# Refining a minibinder against a bacterial MaoC-like protein

The target is a bacterial MaoC-like domain-containing protein. Its binding site combines a strand available for backbone pairing, a neighboring helical surface and the surrounding loops.

Target sequence: MTDAAIVGRQYQCVVVDDLKRTQIVQYAGASGDYNPLHTDERYAVEVAKSPSVFAHGMLTAGMTAHGLRTLFGAAPVLRFGGRFLDKVWPGDSLTLTATVAGTQDQGDRHVVTLDLVTTNQRGRAVYKGSADLVLDPPTS

Starting minibinder, 72 residues: MDEYRVPVRFRASDGKERTVYVYLENKEDYRDVLGLDFDIGTVAWMENPDGDDVLDDFLDYLDRIIDRILDD

In silico complex, binder last:
């Protein structure tokens, strides 16, 4: 709503609870990214020396984007991106926190910049980024 | 900037194939992200070019995938 664009305001949503290995496989199928680091436990453990398979980077970014759609509906997104900070493992639960970092009018559009942090169940950031959304201007 | 970008093809909700570009901050990350599998430390951005809505279509595409995965 109009109060959503106040600088410093935070929004939160859980984007996945107890991520399953099968969900990672579903994403591999949907995306076409069958890298064995994400899909083949023996390869991940024995060849790559990882504790297990782990989520694709784009799955983490996709879950973050899903969180934005959950919080702000179909609001247009002008820019989205960020930094991948940690691997996401089977069993993880992820939460998106979006913080209003700034607002700007661009012609007839009210653009809101959100700082994004996606954290796991231990409070550690796995993704940190930003998005520019077009939202309704605040009520005078 | 073109030398550090990765095209990502997807099928929009209207059935039309579109391309969104993922821009990388560092040249070295491009080599590490072949196949769009981003490692820790990678910085990647997407934006709509010049009044286009391709990013919204891509985010809707991702949302459809993620929503289906989370329902199961």
């Amino acid at each position: 709503m109009t109060d959503a664009a106040i600088v410093g305001r935070q929004y939160q949503c859980v984007v996945v609870d107890d991520l399953k290995r099968t969900q990672i496989v579903q994403y591999a199928g949907a995306s076409g990214d069958y890298n064995p680091l994400h899909t083949d436990e023996r390869y991940a453990v024995e060849v790559a020396k990882s504790p297990s398979v782990f989520a694709h980077g784009m799955l983490t970014a996709g879950m973050t984007a899903h969180g934005l759609r959950t919080l702000f509906g179909a609001a247009p997104v002008l820019r989205f991106g960020g930094r991948f900070l940690d691997k996401v493992w089977p069993g993880d639960s992820l939460t998106l926190t979006a913080t209003v970092a700034g607002t700007q009018d661009q012609g007839d559009r009210h653009v809101v910049t959100l700082d994004l942090v996606t954290t796991n169940q231990r409070g550690r950031a796995v993704y940190k980024g930003s998005a520019d959304l077009v939202l309704d201007p605040p009520t005078s | 900037m073109d030398e550090y970008r990765v095209p990502v093809r997807f099928r929009a909700s209207d059935g039309k194939e579109r391309t969104v570009y993922v821009y990388l901050e560092n040249k070295e990350d491009y080599r590490d992200v072949l196949g769009l599998d981003f490692d820790i430390g990678t910085v990647a951005w997407m934006e709509n070019p010049d009044g286009d809505d391709v990013l919204d279509d891509f985010l809707d595409y991702l949302d459809r995938i993620i929503d289906r995965i989370l329902d199961d």

All structures and outcomes described here are computed predictions, not experimental measurements.

The binder's third strand pairs with target Phe80, Gly82 and Phe84, while its helix lies across target Tyr27, Met58, His66 and Arg69. Each mutant is built from and compared with the reference, meaning the best design so far.

## 1. I40S/W45K/M46F/D63Q

Binder Ile40 rests on target Leu85 and Asp86, and binder Trp45 covers target Arg79 through Gly82 and Ser130. Binder Met46 pairs with target Phe80, while binder Asp63 hydrogen-bonds to target His66.

Against the target, this mutant is predicted to perform worse than the reference. Lys45 only grazes the target strand, and binder Asn48 loses its hydrogen bonds to target Val77 and Leu78. Removing the broad tryptophan ring may loosen the strand pairing, although the other substitutions could contribute.

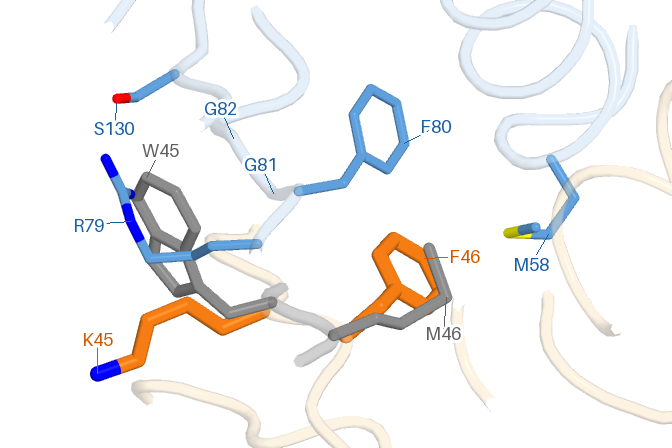
W45K/M46F beside target Met58 and Arg79 through Gly82, with old side chains gray, new ones orange and target residues blue. In every panel, a dashed line is a polar contact in that particular model; the text counts only contacts that most of the models share.

## 2. D37N/F38I/D56P/D60M

Binder Asp37 hydrogen-bonds to target Asn35 and His38, and binder Phe38 touches target Met58 and Phe84. The binder's Asp56 and Asp60 both form salt bridges with target Arg69.

If these substitutions go ahead, the reference is expected to remain the better binder. Ile38 still reaches target Phe84, but Asn37 finds no stable partner and both salt bridges disappear. Losing these polar contacts probably outweighs the packing gained elsewhere.

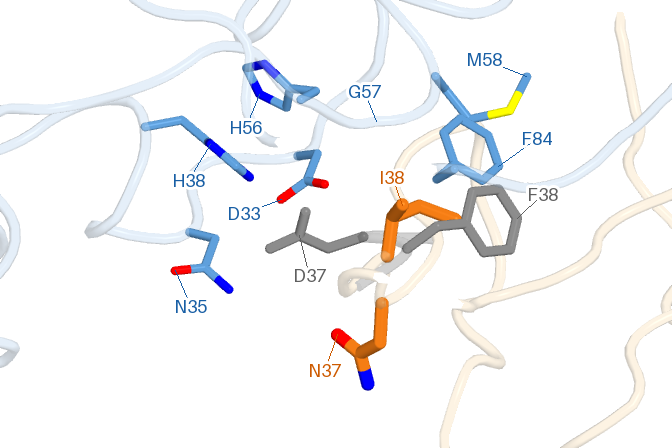
F38I/D37N near target Asn35, His38, Met58 and Phe84.

## 3. T42S/A44I

Binder Thr42 and Ala44 pair through their backbones with target Phe84 and Gly82, respectively.

T42S/A44I versus the reference in predicted binding: a tie. Both pairings survive, as is reasonable for bonds made by the main chain. Ile44 adds contact with target Phe84, but the pair brings no net benefit and is not kept.

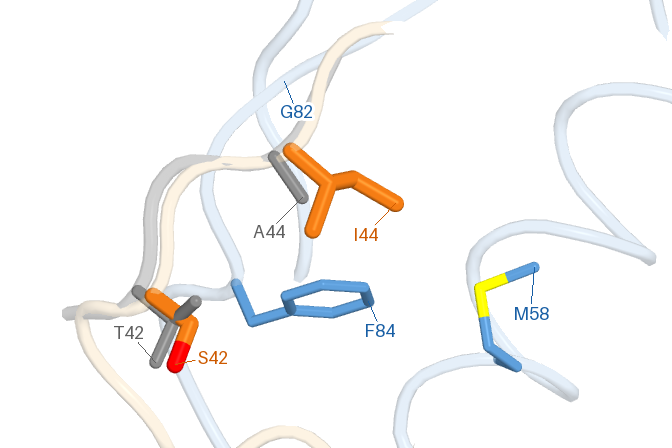
A44I/T42S with target Met58, Gly82 and Phe84.

## 4. D37I/G41M

Binder Asp37 bonds to target Asn35 and His38 while sitting near a like charge, target Asp33. Binder Gly41 makes backbone hydrogen bonds with target Arg83 and Phe84.

The mutant is predicted to bind the target less well than the reference. Ile37 now touches target Phe84, and Met41 leans on target Arg83. Relieving the charge repulsion may not repay the hydrogen bonds lost, and replacing a flexible glycine could carry its own cost.

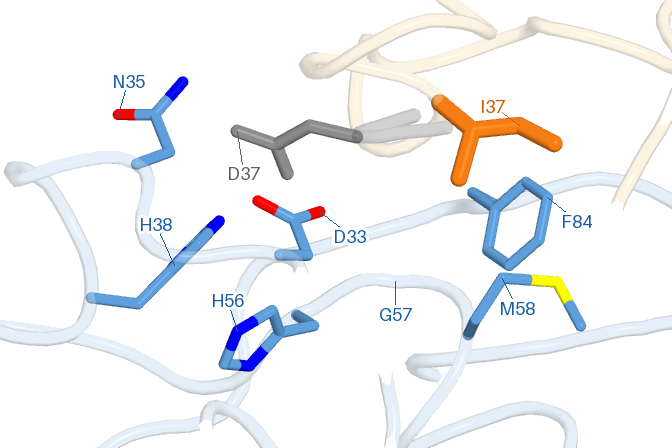
D37I among target Asp33, Asn35, His38 and Phe84.

## 5. F38P/T42D/E47R/I69V

Binder Phe38 contacts target Met58 and Phe84, and binder Thr42 pairs with that same phenylalanine. Binder Glu47 lies against target Arg79, and binder Ile69 against target Gln23, Gln26 and Tyr27.

Should these changes be made, the reference is predicted to stay ahead. The new residues largely preserve the old contacts, but binder Met46 loses its packing on target Phe80 and binder Asn48 loses its hydrogen bonds. The strand's end may be disturbed, though no single substitution can be blamed.

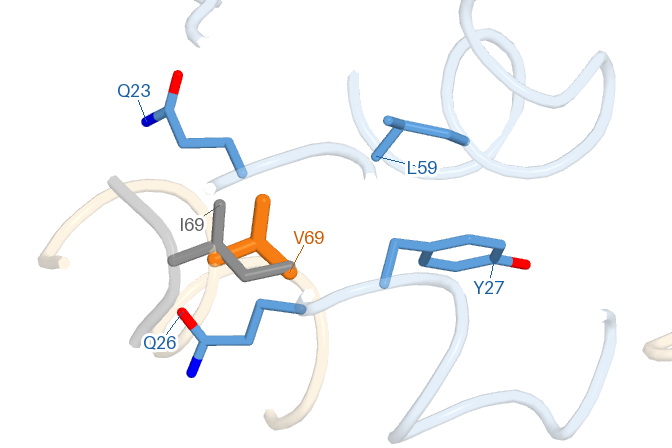
I69V beside target Gln23, Gln26 and Tyr27.

## 6. D39R/I40V/V43S/A44I

Binder Asp39 skims target Phe84, and binder Ile40 touches target Leu85 and Asp86. Binder Val43 rests on target Arg83, while binder Ala44 pairs with target Gly82.

This mutant versus the reference in computed binding: advantage to the mutant. Ser43 hydrogen-bonds to target Arg83 and Ile44 reaches target Phe84, while Arg39 and Val40 behave like their predecessors. A polar partner for arginine and a hydrophobic one for phenylalanine plausibly help, although A44I gave no gain alongside T42S. All four substitutions enter the reference.

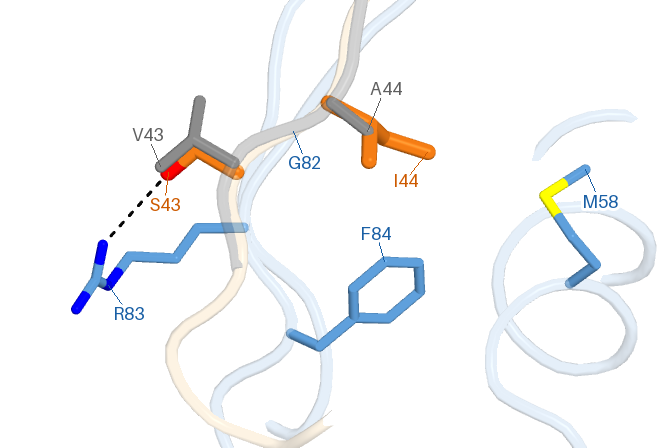
A44I/V43S with target Met58, Gly82, Arg83 and Phe84.

## 7. L55M/D60W

Binder Leu55 nestles against target Val77 and Arg79, and binder Asp60 forms a salt bridge with target Arg69.

Against the target, L55M/D60W is predicted to perform far worse than the reference. Met55 shifts to target Leu78, and Trp60 lies on target Arg69 and Ala74. A bulky ring appears to be a poor replacement for a complementary charge, though the altered packing at binder position 55 may also matter.

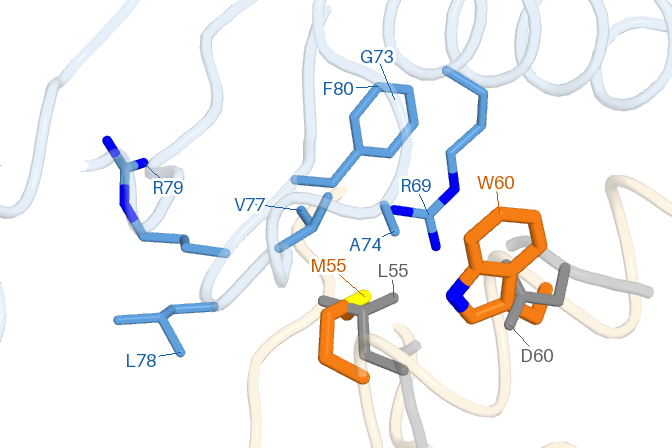
L55M/D60W near target Arg69, Ala74, Val77, Leu78 and Arg79.

## 8. F38P/D67K

Binder Phe38 sits on target Met58 and Phe84, and binder Asp67 touches target His66.

If F38P/D67K goes ahead, the reference is expected to be outperformed. Both new residues keep those partners. Elsewhere, binder Leu36 gains contact with target Met58, and binder Glu25 regains a salt bridge with target Arg83. Proline may steady the loop, but it also appeared in the weaker-scoring mutant 5, so context or Lys67 could matter. Both substitutions are carried forward.

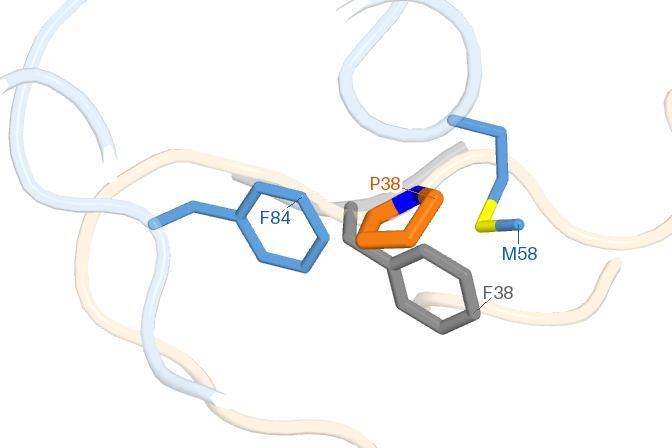
F38P against target Met58 and Phe84.

## 9. L36H/I44L

Binder Leu36 and Ile44 both contact target Met58, and the isoleucine also touches target Phe84.

L36H/I44L versus the reference in predicted binding: advantage to the reference. His36 only brushes target Asp33 and His56, while Leu44 retains target Phe84. Neither packs against the methionine any longer, suggesting that hydrophobic cover there is valuable.

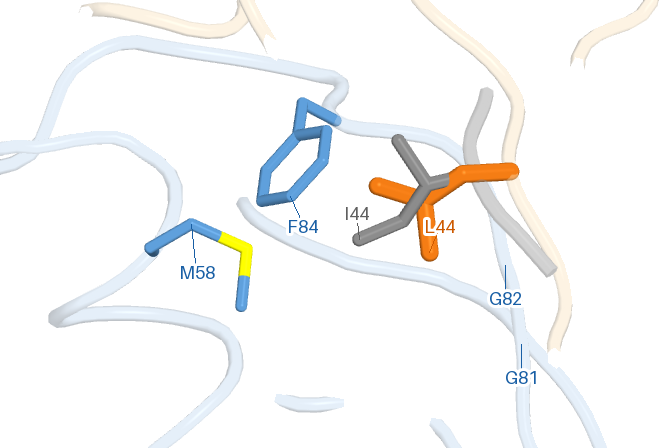
I44L beside target Met58, Gly82 and Phe84.

## 10. L34M/D63N

Binder Leu34 touches target Asn35. Binder Asp63 hydrogen-bonds to target His66 and lies against target Arg69.

In the model, this mutant performs on par with the reference, which is retained. Met34 and Asn63 reproduce the old contacts. Since an amide can hydrogen-bond in place of a carboxylate, binder position 63 seems not to require a charge.

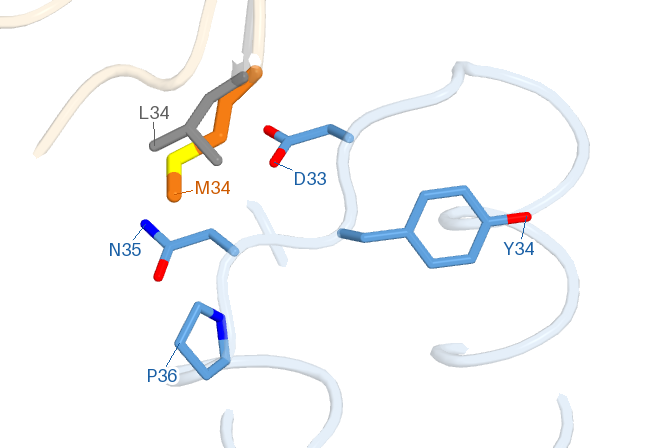
L34M near target Asp33, Tyr34, Asn35 and Pro36.

## 11. T42R/S43N/D56L/D63E

Binder Thr42, Ser43 and Asp63 hydrogen-bond to target Phe84, Arg83 and His66, respectively. Binder Asp56 engages the target through an Arg69 salt bridge, packing on Pro76 and a hydrogen bond to the Val77 backbone.

With these substitutions made, the reference is predicted to be the better binder by far. Leu56 touches target Pro76 and Val77 but can make neither polar interaction, and Asn43 loses the bond to target Arg83. These losses are likely causes, since Arg42 and Glu63 keep their hydrogen bonds.

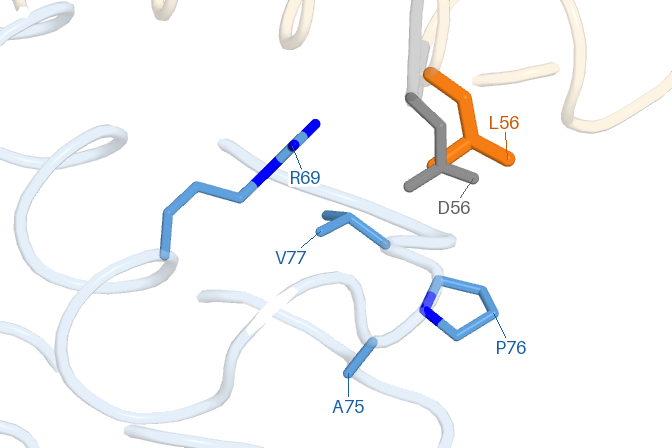
D56L with target Arg69, Pro76 and Val77.

## 12. T42S/N48K

Binder Thr42 and Asn48 pair through their backbones with target Phe84 and Leu78, at opposite ends of the target strand.

T42S/N48K versus the reference in modelled binding: advantage to the mutant. Both pairings persist, Lys48 adds packing on target Leu78, and binder Leu70 regains contact with target His66. Lysine's long aliphatic stem may help secure the strand's end, although it is not tested alone. Both substitutions join the reference.

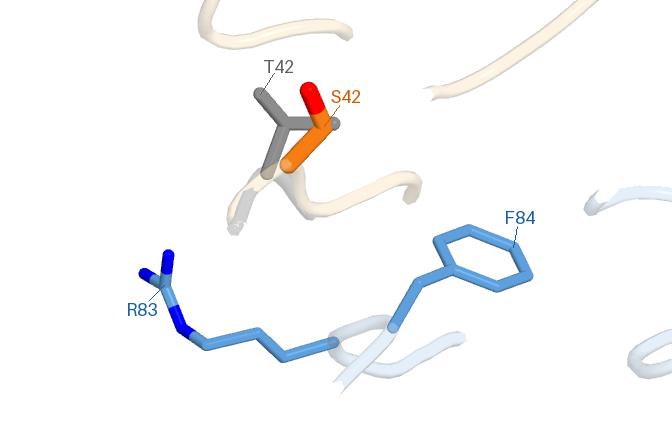
T42S beside target Arg83 and Phe84.

## 13. I44Y/L70M

Binder Ile44 packs against target Met58 and Phe84, and binder Leu70 against target Val16 and His66.

Against the target, I44Y/L70M is expected to perform far worse than the reference. Tyr44 reaches target Ala61 and Phe80 and hydrogen-bonds to target Tyr127, while Met70 trades target His66 for Met63. Binder Trp45 and Met46 each lose some packing, so the large ring may win its contacts by displacing its neighbors.

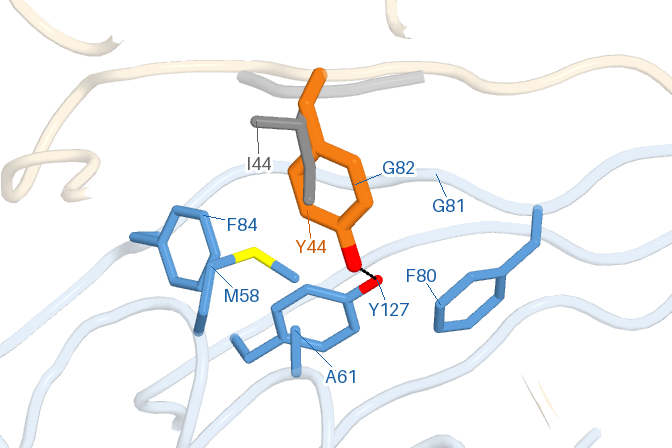
I44Y among target Met58, Ala61, Phe80, Phe84 and Tyr127.

## 14. P38L/D60N/D63Q/I66H

Binder Pro38 contacts target Gly57, Met58 and Phe84. Binder Asp60 and Asp63 bond to target Arg69 and His66, respectively, and binder Ile66 rests on target Gly62, Met63 and His66.

If this set goes ahead, the reference is predicted to bind far better than the result. Leu38 and Gln63 keep their partners, but Asn60 reduces a salt bridge to a hydrogen bond. The binder's new His66 leaves target Gly62 and bonds to the backbone of target Val15. Weaker charge pairing and a polar ring at a hydrophobic position could both contribute.

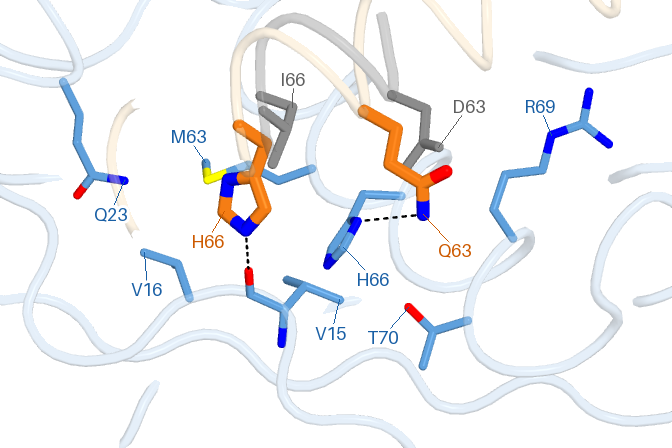
I66H/D63Q near target Val15, Met63, His66 and Arg69.

## 15. E47R/I69V

Binder Glu47 now only grazes target Leu78 and Arg79, while binder Ile69 contacts target Gln23, Gln26 and Tyr27.

E47R/I69V versus the reference in predicted binding: a tie, so neither is adopted. Val69 preserves the isoleucine's contacts. Arg47 brings a like charge near target Arg79 without an evident net cost, perhaps because both side chains are flexible.

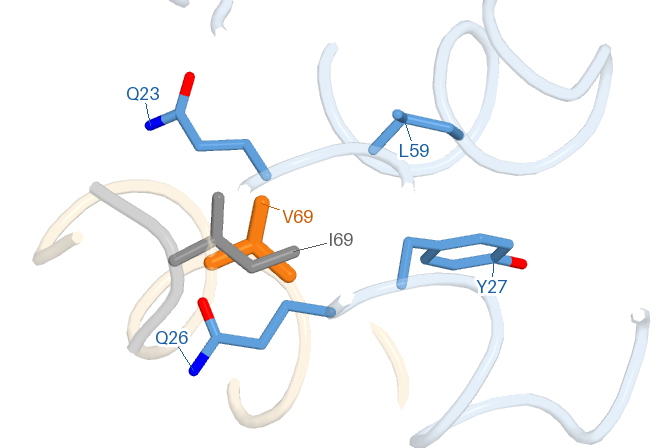
I69V against target Gln23, Gln26, Tyr27 and Leu59.

## 16. L36Y/I44F/L62Y/I69V

Binder Leu36 and Ile44 share target Met58. Binder Leu62 touches target Gly62, and binder Ile69 meets target Gln23, Gln26 and Tyr27.

This mutant is computed to perform worse against the target than the reference. Tyr36 and Val69 keep their partners, Phe44 extends to target Ala61 and Tyr127, and Tyr62 bonds to the backbone of target Met58 and Gly62. As with Tyr44, binder Trp45 and Met46 lose packing, again suggesting that an aromatic ring crowds the strand.

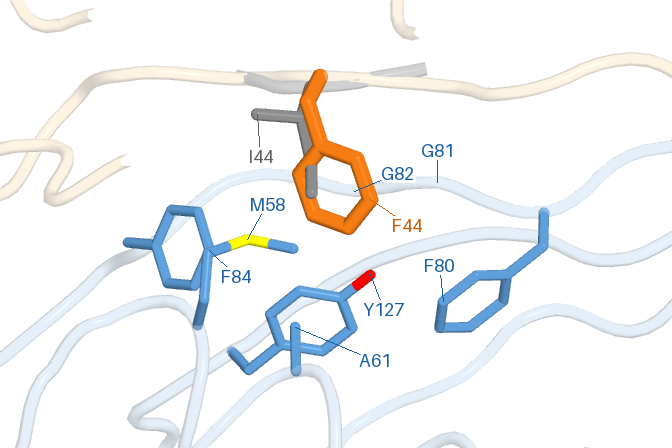
I44F among target Met58, Ala61, Phe80, Phe84 and Tyr127.

## 17. I69V/D72R

Binder Ile69 lies on target Gln23, Gln26 and Tyr27, whereas the binder's terminal Asp72 hardly reaches target Gln26.

If I69V/D72R goes ahead, the reference is expected to be matched as a binder. Val69 again holds the same contacts, and Arg72 finds no lasting partner, implying that the terminus contributes little. The reference stays unchanged.

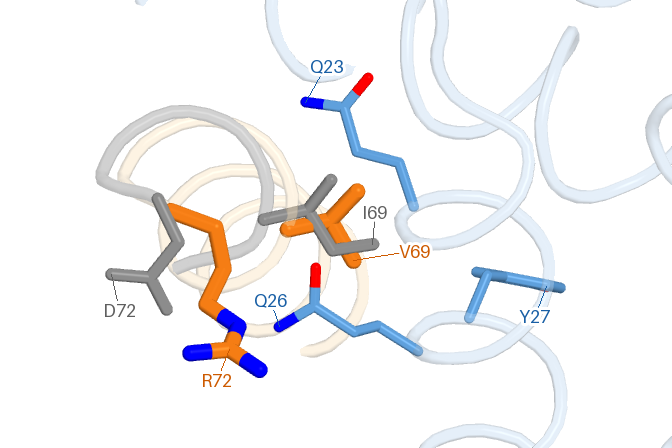
I69V/D72R with target Gln23, Gln26 and Tyr27.

## What the predictions favor

The best design is mutant 12, carrying F38P/D39R/I40V/T42S/V43S/A44I/N48K/D67K. It is predicted to bind far better than the start, with a confidently modelled interface.

Final sequence: MDEYRVPVRFRASDGKERTVYVYLENKEDYRDVLGLDPRVGSSIWMEKPDGDDVLDDFLDYLDRIIKRILDD

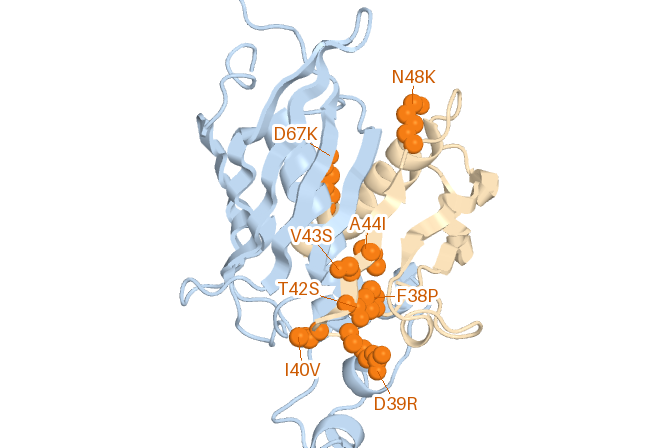
The whole final complex, with the target pale blue, the binder pale orange and side chains that differ from the start as orange spheres.

Because substitutions come in groups, preferences at single positions are inferences. The predictions favor backbone pairing from binder Gly41 to Lys48 along target Phe84 to Leu78, supported by the large hydrophobic side chains of binder Trp45 and Met46. Binder Leu36, Pro38 and Ile44 supply compact nonpolar cover for the patch formed by target Met58 and Phe84, while binder Asp37 hydrogen-bonds to target Asn35 and His38.

On the binder helix, the predictions favor acidic residues at 56 and 60 facing target Arg69, a hydrogen-bonding residue at 63 facing target His66, and aliphatic side chains at 55, 66, 69 and 70. They disfavor aromatic rings at binder position 44, uncovering target Met58, and trading salt bridges or hydrogen bonds for bulk.